# Fitting a minibinder to a DUF4911 protein

A surface that mixes oily and charged side chains asks two things of a binder: it must cover the nonpolar atoms closely while leaving the charges with either water or a partner. This site on a DUF4911 domain-containing protein from Flavobacterium posed that problem, with leucines and phenylalanines lying near arginine, histidine and threonine.

Target sequence: MNFYQLTILHKDSLHISTIQRFAHTYGAVYSAPTNNKDGITFEFEFPTYNQMKDFIAALDTLNPRLFSK

Starting minibinder, 86 residues: SRAEAEEIIEEAIEAIEERRERARGDEETQSAADAALAVLRKLRRGVSEEEVERFLREAEREQRKKPNPIRAALILILFMILDALS

A model of the two together, with the target as the first chain:
Amino acid sequence: MNFYQLTILHKDSLHISTIQRFAHTYGAVYSAPTNNKDGITFEFEFPTYNQMKDFIAALDTLNPRLFSK
Amino acid sequence: SRAEAEEIIEEAIEAIEERRERARGDEETQSAADAALAVLRKLRRGVSEEEVERFLREAEREQRKKPNPIRAALILILFMILDALS
């Protein structure tokens, strides 16, 4: 199973569509993200483990610099 | 806005430089980081939507041939820059 849950801070909400576009590049399907007290939570399902792993690795390379603005 | 795009470029360069530094002894990762930095440094001199789109198409093509985490990060950065410019 290739589900990944991502939570970003409310201040990073301007990146919602960009994150979804990026996940879609790796074949992800997703529903509307959920706004909660901790931030904005995405739920992504990837077709393969490698696509999910590549998506996570890209996010890890950029955190916290690009999502902490 | 252009100012937002320029800020994303600067932060991205710093992120990739830090990743490159941690990759001492990993020639493949260092090579990918150098390629990503070359793209970002060119964009820093004068960002345009057309140029970003061209680099994005090239990076996506290369990623399909041989996936690499640094190139994936570059692709995300390019999406963020396009969003800022639009």

The binder initially used two helices. On helix 4, A73, I75, L76, I77, F79 and M80 covered a patch that included target F22, L62 and F67. On helix 1, E11, E14 and E18 formed salt bridges with target R65.

Each mutant carried replacements in the best binder so far, called the template. All structures and binding effects here were predicted by a model, and experiments might show something different.

## E60Q and A73F

Together, E60Q and A73F weakened the modelled interaction. Binder A73 had rested against target A58 and T61, while E60 grazed target T25. A phenyl ring may have been too large for alanine's space, but the mutant could not be placed reliably, leaving the cause uncertain.

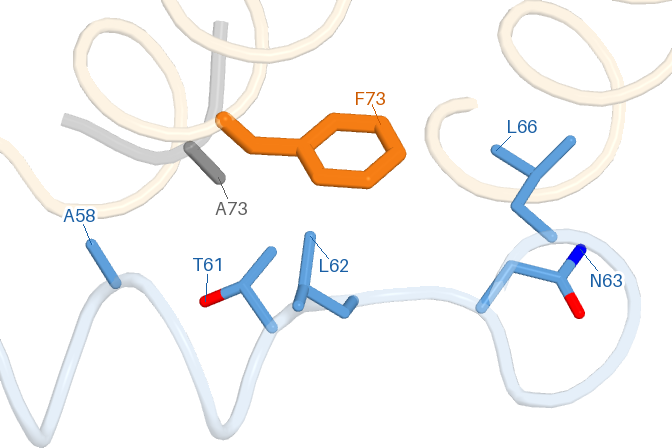
A73F near target A58, T61 and L62, with the old side chain gray, the new one orange and target residues blue. Each close-up shows one of several predicted models, with close polar atoms joined by dashes; the discussion ignores those that don't recur across predictions.

## I77V

I77V was predicted to be beneficial, and this mutant became the template. Valine kept isoleucine's contact with target L62, and binder A15 now reached that leucine too. Both side chains are branched and nonpolar, but valine is one carbon smaller, which may have let helix 1 settle closer.

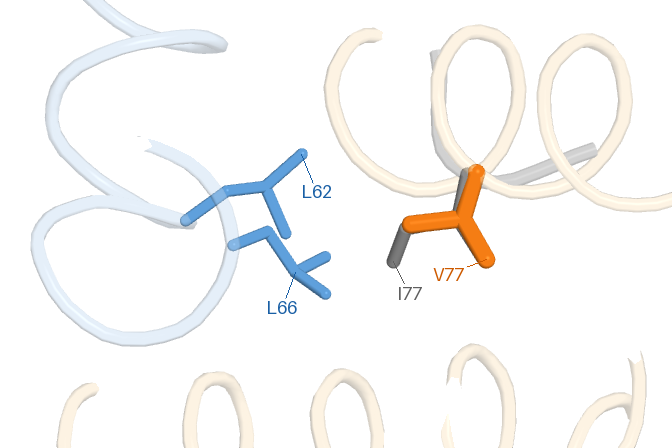
I77V beside target L62 and L66.

## Q63I and L76W

With Q63I and L76W, the modelled interaction became much weaker. Binder L76 had nestled among target F22, L62 and F67, whereas Q63 only brushed target Y26. No dependable arrangement emerged for the mutant. Tryptophan plausibly overfilled the leucine's space, though its effect was not isolated.

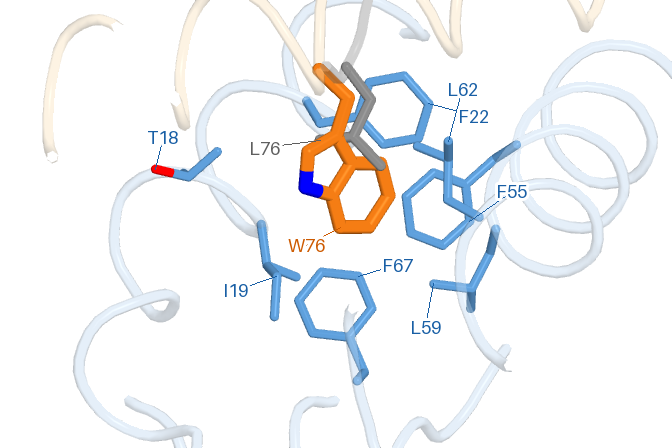
L76W among target residues including F22, L59, L62 and F67.

## I8M and V77I

Combining I8M with V77I was predicted to be strongly deleterious. Binder M8 only skimmed target H15 and L66. The restored isoleucine still met target L62, but binder A15 lost its contact there, consistent with the extra carbon holding helix 1 away.

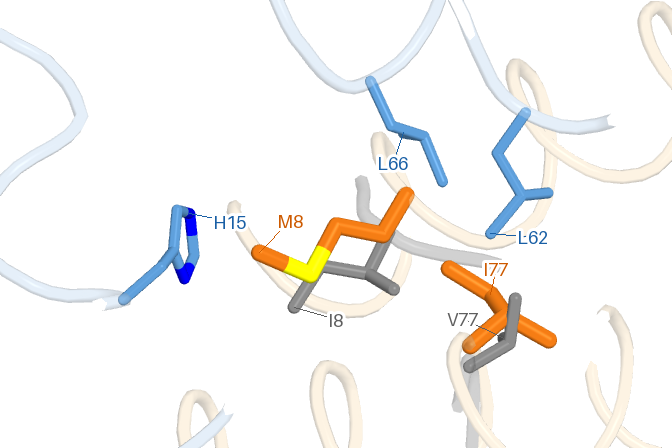
V77I and I8M with target H15, L62 and L66.

## R19S and A73I

The R19S and A73I mutant had a far weaker modelled interaction. Serine gave up arginine's packing against target T61, while I73 kept alanine's target neighbours A58, T61 and L62. Some contacts appeared elsewhere, but binder E14, A15 and P69 each lost packing, suggesting that the interface had shifted.

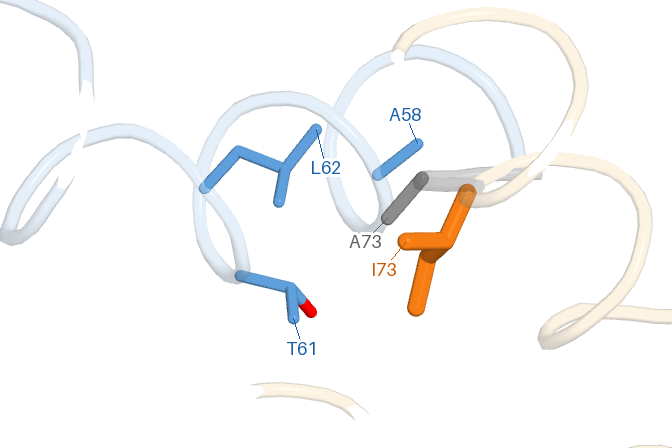
A73I against target A58, T61 and L62.

## A15V and V77Y

A15V with V77Y was highly deleterious in the prediction. In the template, both binder positions touched target L62, and A15 also met target R65. Enlarging both around the same leucine probably crowded it, although there was no trustworthy structure to confirm this.

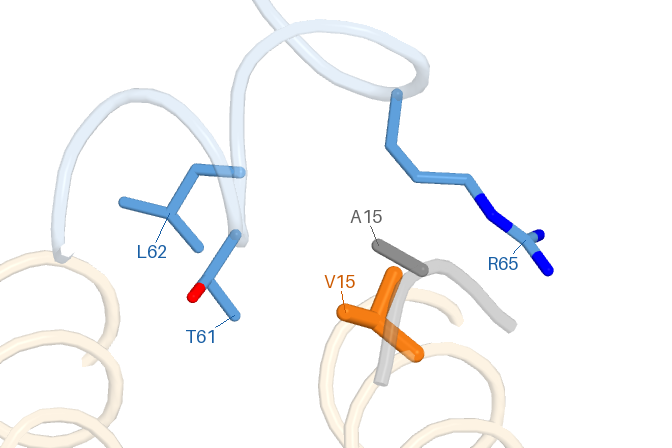
A15V near target T61, L62 and R65.

## I8T and L76Y

Introducing I8T and L76Y greatly weakened the modelled interaction. Binder T8 stayed peripheral, while Y76 kept leucine's partners and added target T18, I19 and L59. Binder E11 moved its salt bridge from target R65 to K69, and M80 lost target F67. That rearrangement, or a hydroxyl in oily surroundings, may have outweighed the added packing.

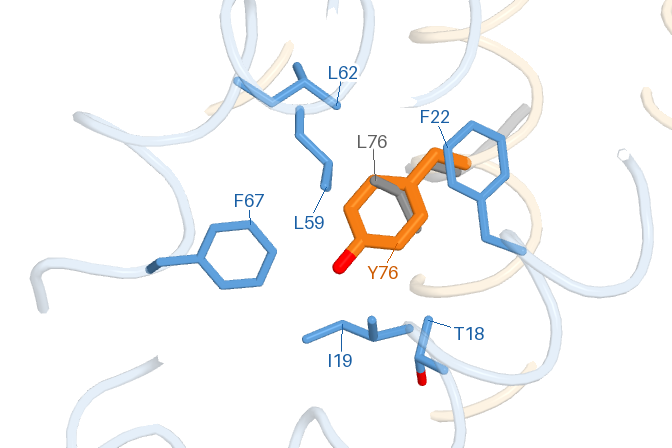
L76Y among target T18, I19, F22, L59, L62 and F67.

## E11K and P67S

E11K plus P67S was predicted to be roughly neutral, so the template was retained. Lysine lost the salt bridge to target R65 but lay against R65 and L66, and the serine, in a binder loop, hydrogen-bonded to target D54. The gain may have offset the loss, or both may have mattered little.

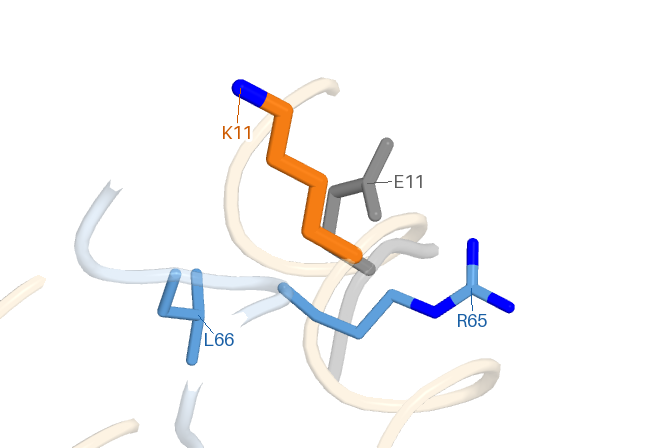
E11K beside target R65 and L66.

## A72F and A73Y

The modelled interaction weakened sharply with A72F and A73Y. Binder A72 had lightly touched target F22, Y26, D54 and A58, and A73 had sat against target A58, T61 and L62. The mutant found no convincing placement, perhaps because adjacent rings could not fit where methyl groups had been.

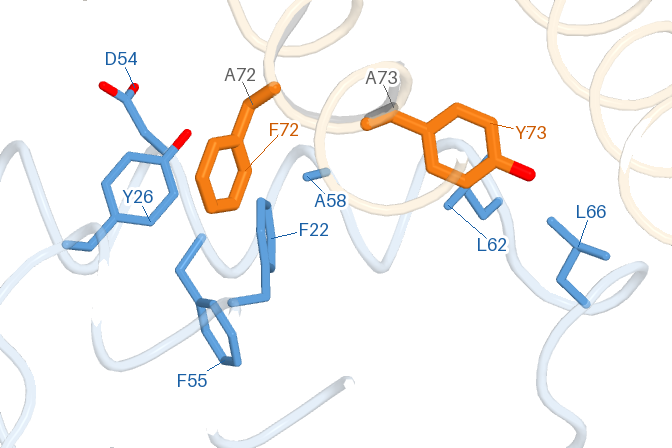
A72F and A73Y laid onto the template's pose, near target F22, Y26, A58 and L62.

## L76R

On its own, L76R was predicted to be severely deleterious. Leucine had contacted target F22, L62 and F67, and with arginine the binder's position became uncertain. Those nonpolar side chains offer no countercharge, so the likely cost was stripping water from arginine with little in return.

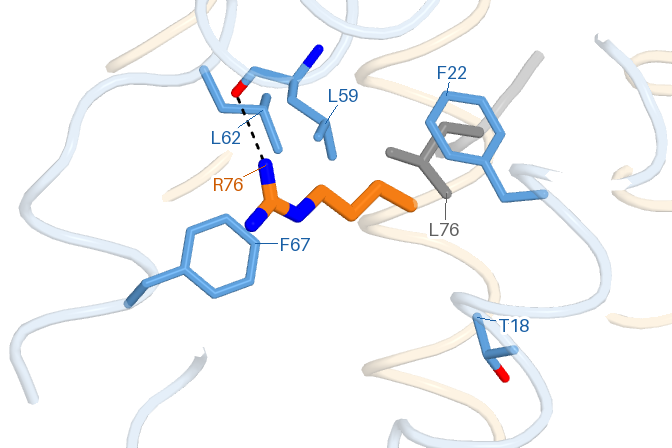
L76R with target T18, F22, L59, L62 and F67.

## I70D and A73S

I70D and A73S left the modelled interaction much weaker. Binder I70 had just reached target T61, beside A73's contacts with target A58, T61 and L62. The mutant's contacts could not be assigned reliably. Because serine is small, added polarity at either position seemed a likelier cause than crowding.

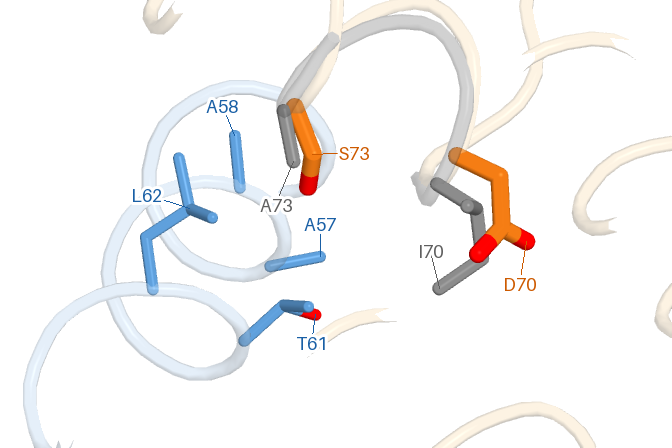
A73S and I70D near target A57, A58, T61 and L62.

## E11V and L76I

The pairing of E11V and L76I was predicted to be very deleterious. Valine could not form the salt bridge to target R65, and I76 exchanged target F67 for A58. Binder A15 also lost target L62. Isoleucine matches leucine's size but branches nearer the backbone, so shape may have contributed.

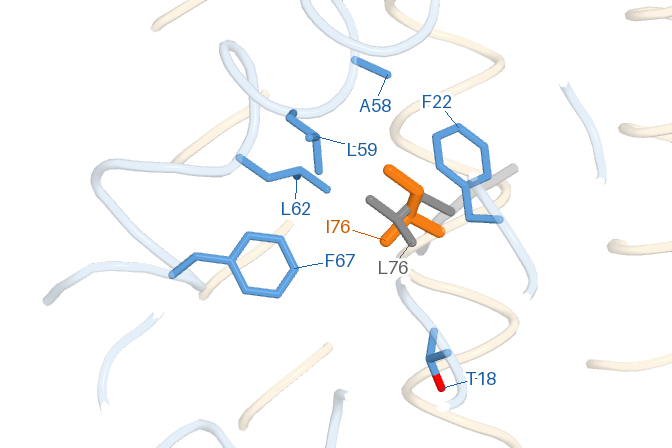
L76I amid target residues including F22, A58, L62 and F67.

## R64K and A72G

R64K and A72G strengthened the modelled interaction, and both were carried forward with V77. Neither arginine nor lysine at binder position 64 had a steady target partner. Glycine stayed lightly in touch with target F22, Y26 and A58, though no longer D54. Removing a methyl may have eased a close approach, but the contacts did not explain the gain.

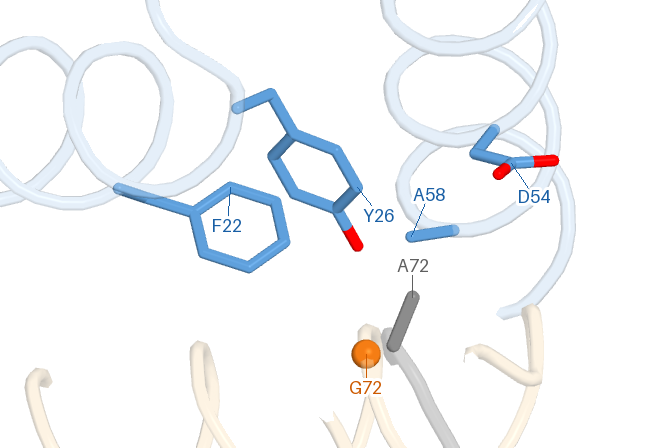
A72G beside target F22, Y26, D54 and A58.

## E18Y and L76V

A much weaker modelled interaction followed from E18Y and L76V. Tyrosine gave up the salt bridge to target R65 without finding another partner. The shorter valine still touched target F22 and L62 but fell short of F67. Either loss could have mattered.

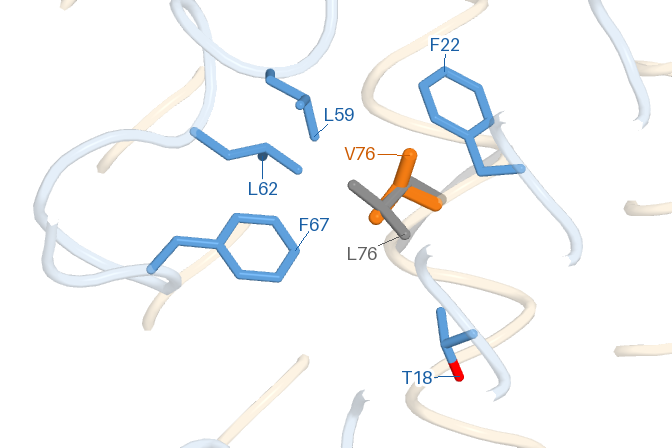
L76V with target T18, F22, L59, L62 and F67.

## L56W

The single replacement L56W was predicted to be deleterious. On binder helix 3, leucine had made only glancing contact with target R21, and tryptophan made no lasting contact. So small a change at the interface left the result unexplained.

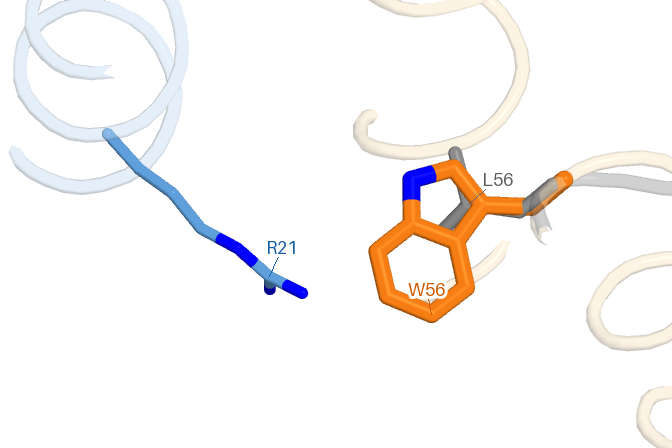
L56W near target R21.

## E11W and V77N

When E11W accompanied V77N, the modelled interaction grew far weaker. Tryptophan lay against target N63 and L66, and the salt bridges from binder positions 11 and 18 to target R65 disappeared. Asparagine scarcely reached target L62, whose hydrocarbon side chain would be a poor partner for an amide.

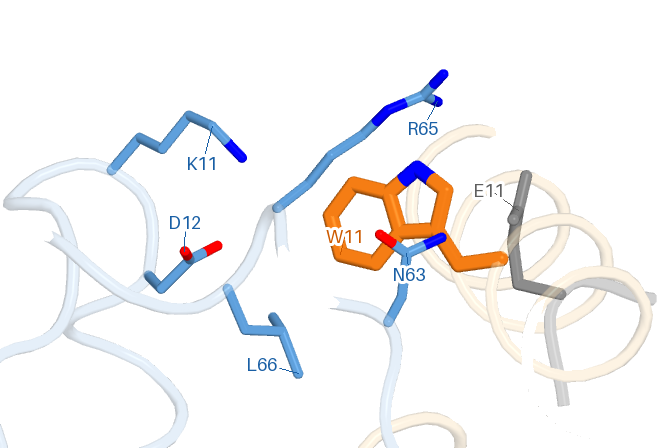
E11W with target K11, D12, N63, R65 and L66.

## E11W

E11W alone was predicted to be deleterious, though less so than with V77N. The ring met target L62, R65 and L66, but glutamate's salt bridge was gone, and binder L76 and M80 both lost target F67. The milder outcome implied that V77N had added a penalty of its own.

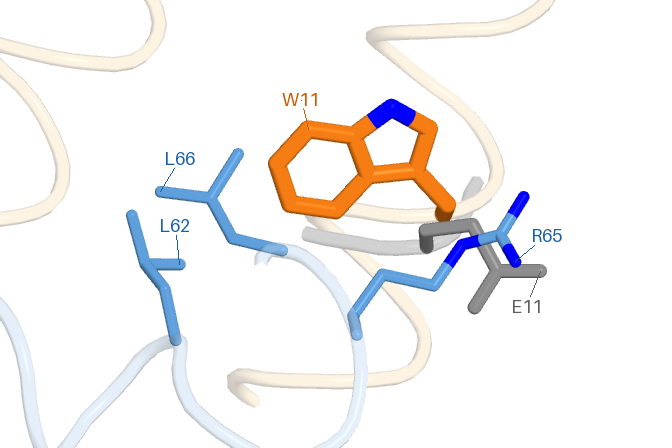
E11W against target L62, R65 and L66.

## L76F and V77I

L76F together with V77I made the modelled interaction much weaker. Phenylalanine added target T18 and I19 to leucine's partners, but binder M80 lost target F67, as it had in the tyrosine mutant. Binder A15 again lost target L62 with isoleucine at 77. Both changes suggested that extra bulk displaced neighbouring contacts.

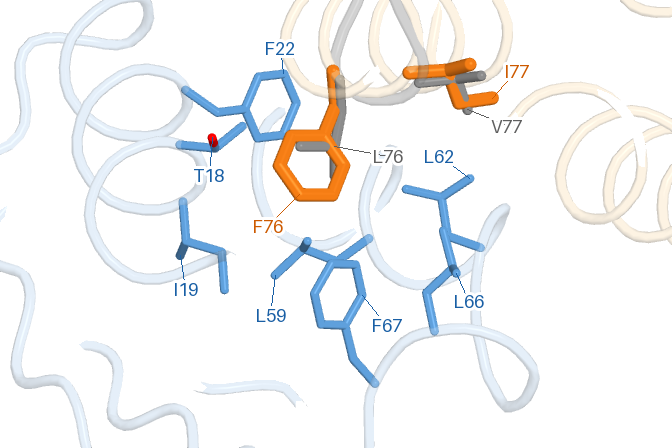
L76F and V77I among target residues including T18, I19, F22, L62 and F67.

## E6R and F79A

E6R with F79A was predicted to be strongly beneficial, and both entered the template. Binder position 6 had no steady target contact before or after. F79 had leaned on target T18, R21, F22 and T25, whereas alanine merely brushed T18. Binder D83 now packed against target H15 and hydrogen-bonded to it. Removing the ring may have let this end of helix 4 approach, although a contribution from E6R could not be excluded.

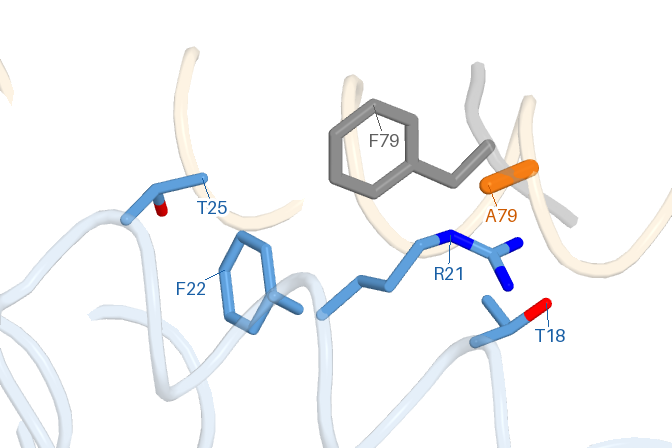
F79A beside target T18, R21, F22 and T25.

## The design with E6R, R64K, A72G, I77V and F79A

The best design overall carried these five replacements, and its modelled interaction was far stronger than the starting binder's, with a confidently predicted interface.

Final sequence: SRAEAREIIEEAIEAIEERRERARGDEETQSAADAALAVLRKLRRGVSEEEVERFLREAEREQKKKPNPIRGALILVLAMILDALS

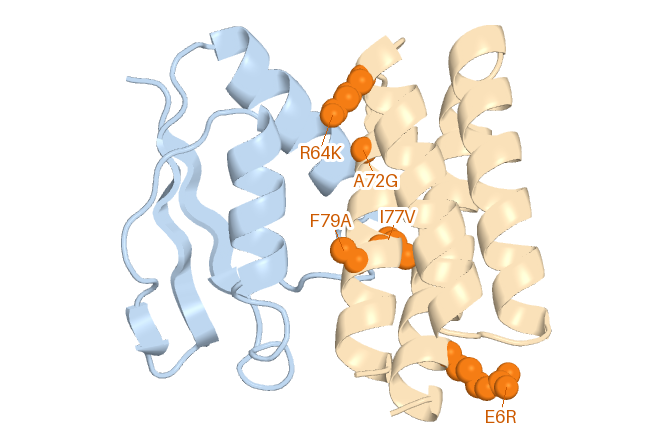
The final complex, with the target pale blue, the binder pale orange and side chains that differ from the start as orange spheres.

## What this target wants from a binder

The predictions favored a compact nonpolar face on binder helix 4, centred on L76 against target F22, L62 and F67. Every mutant that replaced this leucine fared much worse, although only arginine was tested alone. Valine suited position 77, sharing target L62 with binder A15, and alanine remained the best option tried at 73. Binder I75 and M80 extended the packing to target F22 and F67 respectively.

Small residues at binder positions 72 and 79 were also favored, each alongside a second replacement. Polar partners surrounded this core: binder D83 hydrogen-bonded to target H15 and T18, and binder E11, E14 and E18 paired with target R65, though lysine at 11 was tolerated alongside P67S.

The predictions argued against extra bulk at binder positions 15, 72, 73, 76 and 77, tryptophan at 11 or 56, and polar or charged groups facing the oily patch. Reaching more target residues with one large side chain appeared to matter less than leaving room for its neighbours to make their own contacts.